# Reading an antibody interface on a Cupriavidus OmpA family protein

The target is an OmpA family protein from Cupriavidus, possibly just one domain of it. The site in question spans several strands, their adjoining loops and some helical surface, with both hydrophobic and charged side chains.

Target sequence: MACKPGEQFNARFSTEADQLAGAEAGRLGAWVAELQRSYPKRDLFILVSYVKERGASEAIAERRADWIKDFLVSMGEEPKTIVYGGATVRLNPTGRDYSGATDSSVAIEFGPGCPNRCCGALRE

Starting antibody Fv: VH: QVQLVQSGAEVKKPGASVKVSCKAFGYTFTGYLLHWVRQAPGQGLEWVGWIHPDSGYTRYAQKFQGRVTMTRDTSISTAYMELSRLRSDDTAVYYCARDRPPTRPGAFAYWGQGTMVTVSS VL: DIQMTQSPSSVSASVGDRVTIACQASQSVFSQLNWYQQRPGKAPQLLIYKASTLQSGVPSRFSGSGSGTDFTLTINSLQPEDFATYYCQQGDTAQYTFGGGTKLEIK

Folding the sequences together gives this model.
Amino acid sequence: MACKPGEQFNARFSTEADQLAGAEAGRLGAWVAELQRSYPKRDLFILVSYVKERGASEAIAERRADWIKDFLVSMGEEPKTIVYGGATVRLNPTGRDYSGATDSSVAIEFGPGCPNRCCGALRE
Amino acid sequence: QVQLVQSGAEVKKPGASVKVSCKAFGYTFTGYLLHWVRQAPGQGLEWVGWIHPDSGYTRYAQKFQGRVTMTRDTSISTAYMELSRLRSDDTAVYYCARDRPPTRPGAFAYWGQGTMVTVSS
Amino acid sequence: DIQMTQSPSSVSASVGDRVTIACQASQSVFSQLNWYQQRPGKAPQLLIYKASTLQSGVPSRFSGSGSGTDFTLTINSLQPEDFATYYCQQGDTAQYTFGGGTKLEIK
Repeated sequence: MACKPGEQFNARFSTEADQLAGAEAGRLGAWVAELQRSYPKRDLFILVSYVKERGASEAIAERRADWIKDFLVSMGEEPKTIVYGGATVRLNPTGRDYSGATDSSVAIEFGPGCPNRCCGALRE
Repeated sequence: QVQLVQSGAEVKKPGASVKVSCKAFGYTFTGYLLHWVRQAPGQGLEWVGWIHPDSGYTRYAQKFQGRVTMTRDTSISTAYMELSRLRSDDTAVYYCARDRPPTRPGAFAYWGQGTMVTVSS
Repeated sequence: DIQMTQSPSSVSASVGDRVTIACQASQSVFSQLNWYQQRPGKAPQLLIYKASTLQSGVPSRFSGSGSGTDFTLTINSLQPEDFATYYCQQGDTAQYTFGGGTKLEIK
């Protein structure tokens, strides 16, 4: 199988929520299960929490990222593979870093390990 | 006791490349991000990028994208930073630094002693 | 990139003084603001992370405050070993940036 770049997922929280609604949690779970089927080694998850504007409370952004981390761990992912990238304001109106993200989303950037990563192109 | 030990000073000509090493002691090398930060003489600090040693994934500051490569060898707990197409304004002390907690990057808790790289004609 | 502006760029003070150093971010970094001390010829050392939490082994005369864009490092009862340059650094984005530094000179 040809090597693959990473994948991305936007976990959309309701405004003021720090837990995903059941349908969105189900969607995240399905995505993680598919990663577990498709990638024998899952090396990295980077979590970035979005907030609506400058001055918004960092606390809810951190709680959302912690919820996502706990969810990934509950599905069997190792804590050392999960990195919190911080809270930020989305780039608007000029665009988004991740398709489908909202101002209450946690963006998840997934990096596969070998063999699915392009390991032969780089020395370790 | 956490310690990061870097390779010795380098003198290079413009257009060359340099590879600096950083050997980790006293902790599980694969459990923490390792950052590279540089400081030109008499100037402030500038983040170059990080490597996730367990996976080999990297993130580079935009300024260095395309000129820097960060690698590691987990069998000897050593990280490397290679900077190519050197210019005189790349003259700096290059530090490796370990992140504070394994899951929340962005604070540089332990630092190597630094490696002076001088780029001159 | 988030720009970090420190003031003053230098300050002269006496042993026993209270010194305050300011750091301003060009956009909110929430509480993800760190402070480092760098003595001449040495690597930086982490003093404070997450705006106000002291790193292990840092004397209690150091304190940090602020959130959002405006942050302050305070040294109470300045000691001779506090002669150094101090840097703030934002840790809330993938493109981490440092302030320009504040050199603290002992009179």

Numbering runs sequentially along each chain, and antibody residues are labelled heavy or light. All structures here are computational predictions, and every outcome comes from scoring their interfaces, not from an experiment. Each mutant is compared with the parent sequence, meaning the best design so far.

## The heavy-chain loops

Heavy L33F is predicted to weaken binding. It puts a larger, aromatic side chain in CDR-H1, but neither the starting antibody nor the mutant can be placed reliably on the target, so contacts offer no explanation.

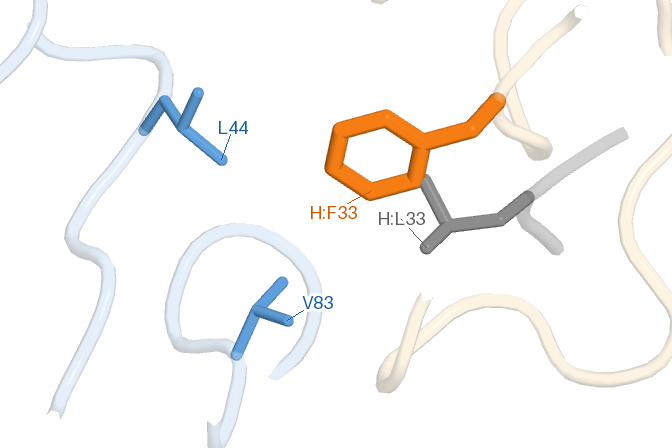
Heavy L33F, with the old side chain in gray, the new one in orange, and target L44 and V83 in blue. In every panel, a dashed line is a polar contact in that particular model; the discussion ignores those that don't recur across predictions.

Heavy Y57Q, in CDR-H2, is inferior by the score. An aromatic ring gives way to a flexible amide, and the binding mode stays too uncertain to say what is lost.

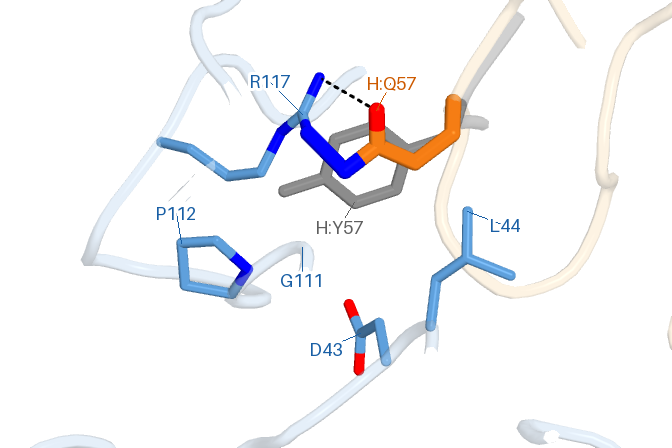
Heavy Y57Q with target D43, L44, G111, P112 and R117.

With heavy S55Y, predicted affinity decreases. This adds considerable bulk to CDR-H2, again without a dependable structure to interpret.

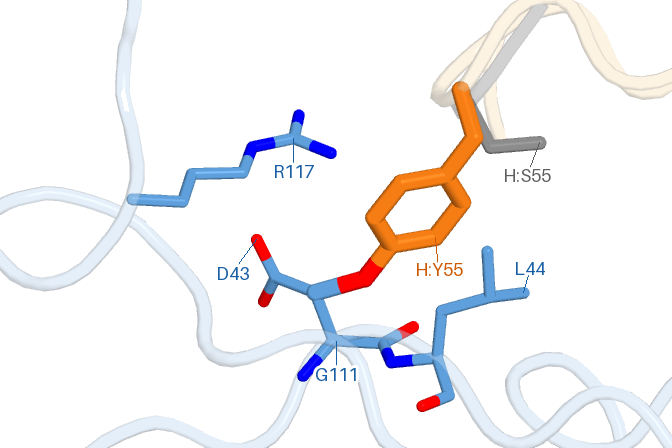
Heavy S55Y with target D43, L44, G111 and R117, the old binder overlaid on the new pose.

Heavy H52R also lowers predicted affinity. Arginine brings length and positive charge to the same loop, but where it would reach is unresolved.

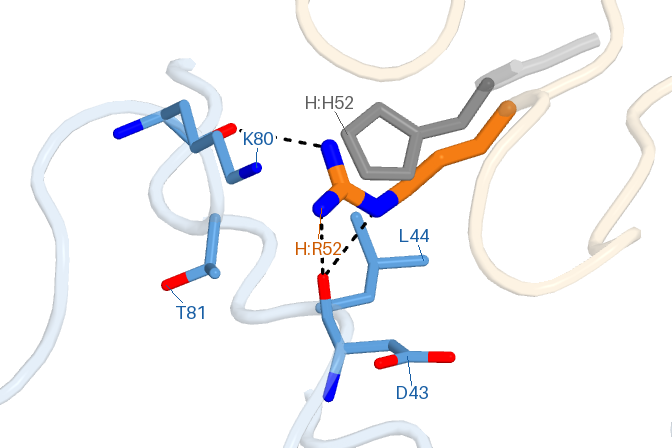
Heavy H52R with target D43, L44, K80 and T81.

Heavy T103D, which adds a negative charge to CDR-H3, is predicted to weaken binding. There are no trustworthy contacts here either, and the starting antibody remains the parent sequence.

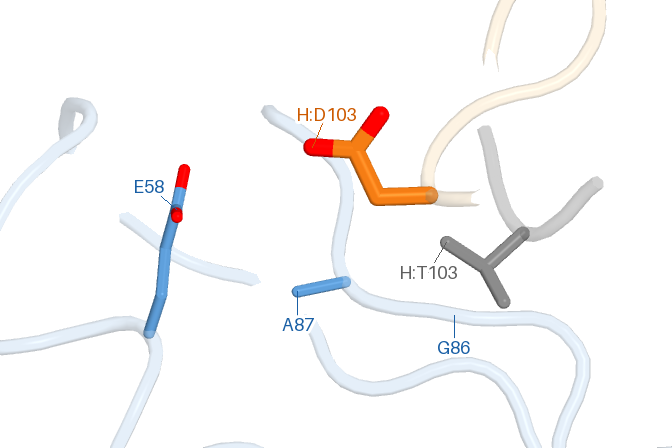
Heavy T103D with target E58, G86 and A87, the old binder overlaid on the new pose.

## CDR-L3 and the target loop around A87

Light D92N is predicted to strengthen binding greatly. Where the antibody had no settled placement, it now has a credible one, with light N92 hydrogen bonding to the backbone of target A87.

Asparagine is about the size of aspartate, but it is neutral and can donate hydrogen bonds. It plausibly suits exposed backbone better, and removing the charge may also ease repulsion from nearby target E58. This mutant becomes the parent sequence.

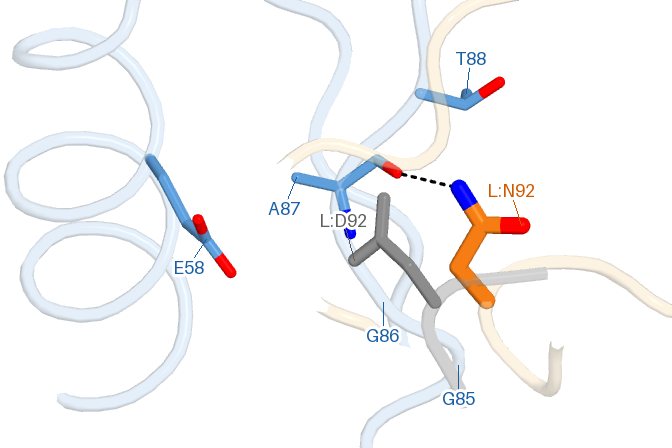
Light D92N with target E58, G85, G86, A87 and T88.

## CDR-H2, CDR-H3 and the target's strands and helices

With heavy S55R, predicted affinity decreases sharply. The serine rests against target D43, and arginine keeps that contact while adding a salt bridge to target E78. Those contacts do not explain the loss, though the position may tolerate bulk poorly.

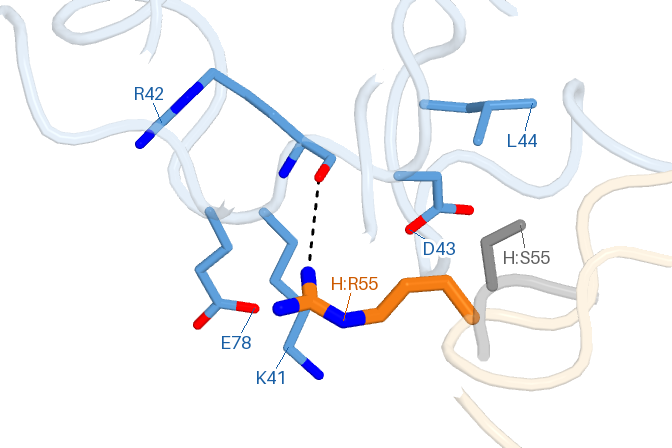
Heavy S55R with target K41, R42, D43, L44 and E78.

Heavy R104D, in CDR-H3, is inferior by the score. Arginine lies against target E62 and forms a salt bridge with target D66, whereas aspartate finds no lasting partner, probably because this acidic helix repels it.

The antibody also shifts. Heavy T103 picks up target K69, but light S28 leaves target E53, and hydrogen bonds disappear between heavy Y57 and target E109 and between light Q32 and the target A87 backbone.

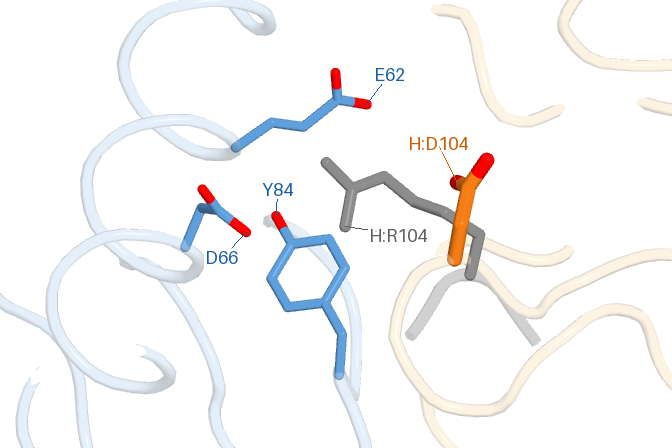
Heavy R104D with target E62, D66 and Y84.

Heavy R59E is predicted to weaken binding severely. This CDR-H2 arginine pairs with target E109 on a strand, while glutamate makes no stable contact, suggesting that the position needs its positive charge.

As the antibody repositions, heavy R104 trades target E62 for Y84, light F30 meets target A56, and light Q32 hydrogen bonds to target E58. These gains apparently cannot offset losing the salt bridge, along with heavy W50's contact with target L44 and light S28's with target E53.

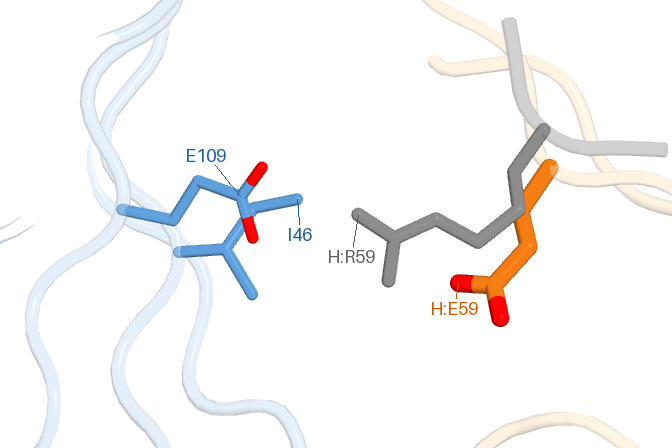
Heavy R59E with target I46 and E109.

Heavy D54R leaves predicted affinity essentially unchanged and is not carried forward. The CDR-H2 aspartate touches target K80 and forms a salt bridge with it. Arginine bridges to target E78 instead, but still sits against the like-charged K80. Heavy W50 also loses target L44, and heavy Y57 loses target R117, so gains and costs may roughly cancel.

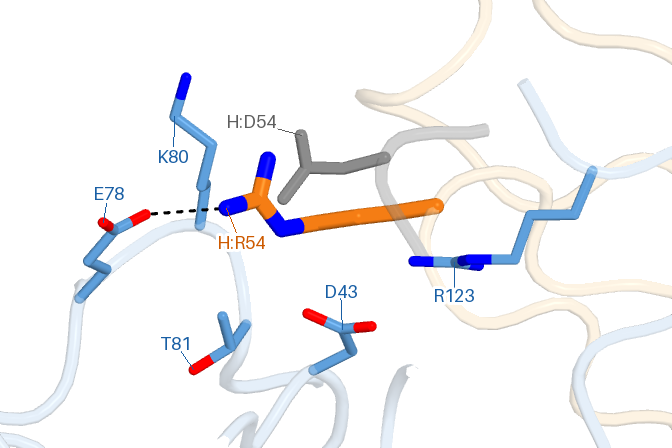
Heavy D54R with target D43, E78, K80, T81 and R123.

Heavy S55D is far inferior by the score, and the antibody no longer has a reliable binding mode. Since the serine contacts target D43, repulsion between two acids could contribute, but that cannot account for the arginine or tyrosine results.

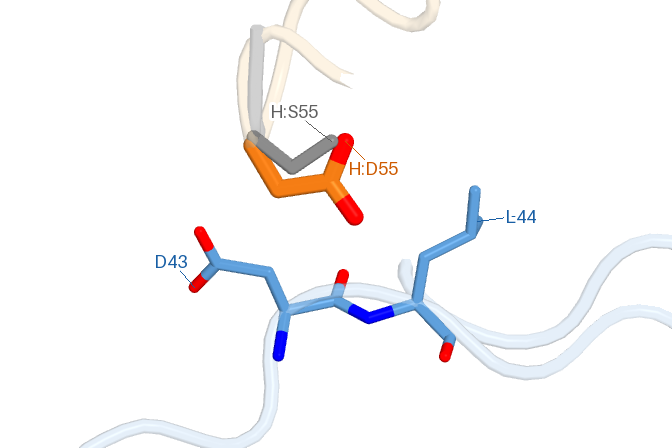
Heavy S55D overlaid on the earlier design's pose, with target D43 and L44.

Predicted affinity decreases with heavy T58E. The CDR-H2 threonine only grazes target R117, while glutamate forms salt bridges with both target R117 and R123.

The likely cost lies elsewhere. Heavy Y57 gains contacts with target D43 and P112, including a hydrogen bond to the P112 backbone, but gives up its bond to target E109. Heavy W50 comes off target L44, and light N92 loses its bond to target A87. New salt bridges have to be weighed against what they displace.

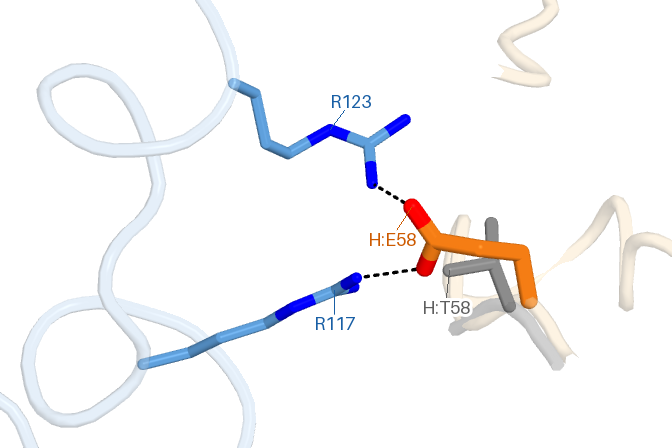
Heavy T58E with target R117 and R123.

Heavy S55K is predicted to weaken binding greatly. Lysine replaces the serine beside target D43, and the antibody's placement becomes uncertain. Both charges fare badly here, and tyrosine was unfavorable in the starting antibody, so the simplest inference is that this position needs a small side chain.

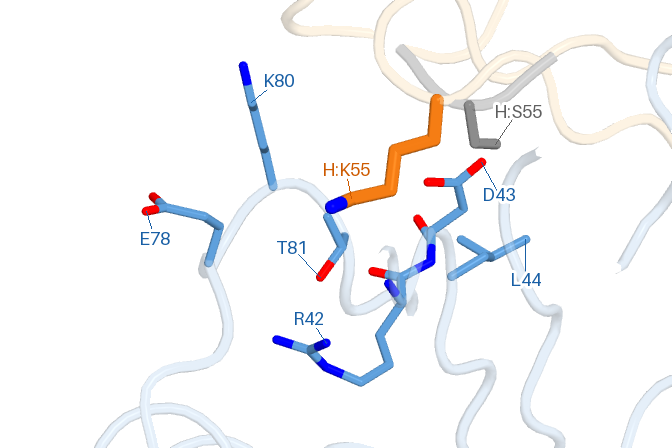
Heavy S55K overlaid on the earlier design's pose, with target R42, D43, L44, E78, K80 and T81.

Heavy Y57P brings a large drop in predicted affinity. Tyrosine lies across target L44, G111 and R117 and hydrogen bonds to target E109, while proline reaches only target D43 and L44. Farther away, heavy R104 loses target E62 and light F30 loses target V89. Proline may distort the loop, but the earlier glutamine result suggests that the aromatic side chain itself matters.

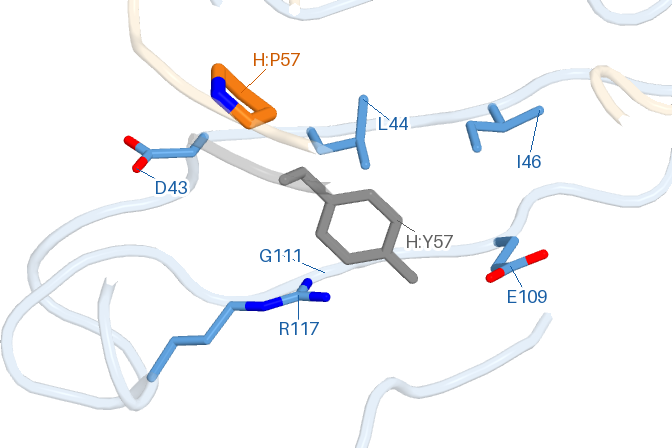
Heavy Y57P with target D43, L44, I46, E109, G111 and R117.

## CDR-H1 and target K80

Heavy G31D is superior by the score and is kept. Glycine has no consistent target contact, whereas aspartate forms a salt bridge with K80 in a target loop.

Heavy L33 also gains contact with target V83, and light Q32 with target G86, while heavy D54 no longer rests on target K80, nor heavy R104 on target E62. The new charge pair is the likeliest source of the gain, with possible help from these rearrangements.

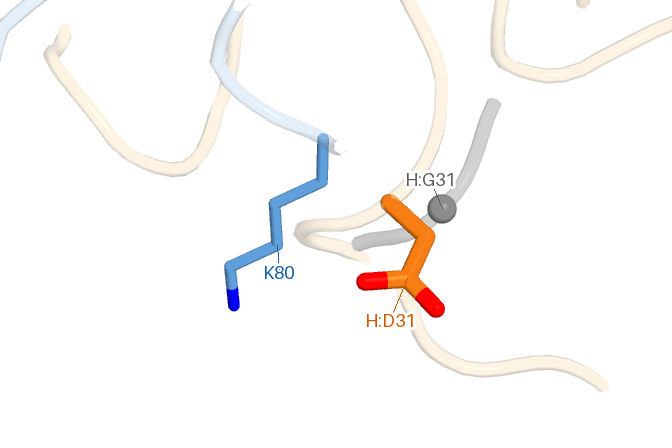
Heavy G31D with target K80.

## The interface as a whole

The best design in the series carries light D92N + heavy G31D. It is far superior to the start by the score, although confidence in its predicted interface is only moderate.

Final sequence: VH: QVQLVQSGAEVKKPGASVKVSCKAFGYTFTDYLLHWVRQAPGQGLEWVGWIHPDSGYTRYAQKFQGRVTMTRDTSISTAYMELSRLRSDDTAVYYCARDRPPTRPGAFAYWGQGTMVTVSS VL: DIQMTQSPSSVSASVGDRVTIACQASQSVFSQLNWYQQRPGKAPQLLIYKASTLQSGVPSRFSGSGSGTDFTLTINSLQPEDFATYYCQQGNTAQYTFGGGTKLEIK

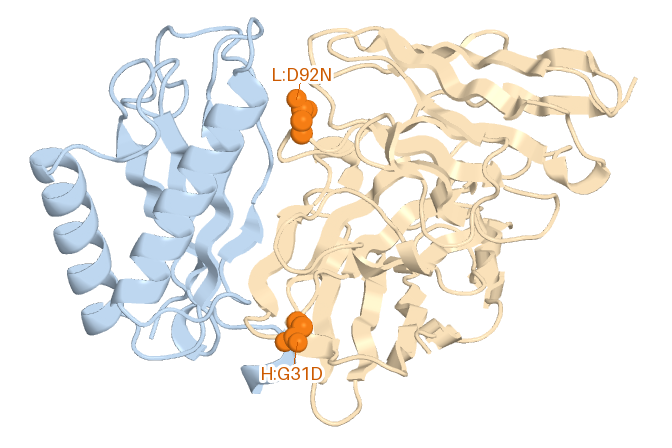
The final complex, with the target in pale blue, the antibody in pale orange, and the side chains that differ from the start as orange spheres.

The predictions favor a neutral amide at light 92, which joins light Q32 in hydrogen bonding to the target A87 backbone. They also favor matched charges: heavy R59 with target E109, heavy R104 with target D66, and heavy D31 with target K80. In CDR-H2, they prefer tyrosine at heavy 57 and a small serine at heavy 55, whose backbone hydrogen bonds to that of target C114 in the final model. Heavy 54 accepts either aspartate or arginine.

That model also places heavy W50 on target L44 and I46, light F30 across a patch including target V51 and V89, and light K50 in a salt bridge with target E62, although no mutant tests these positions.

The predictions argue against acids at light 92 or heavy 58, 59 and 104, bulky or charged residues at heavy 55, and losing the ring at heavy 57. They favor an extra salt bridge only when the rest of the interface can accommodate it.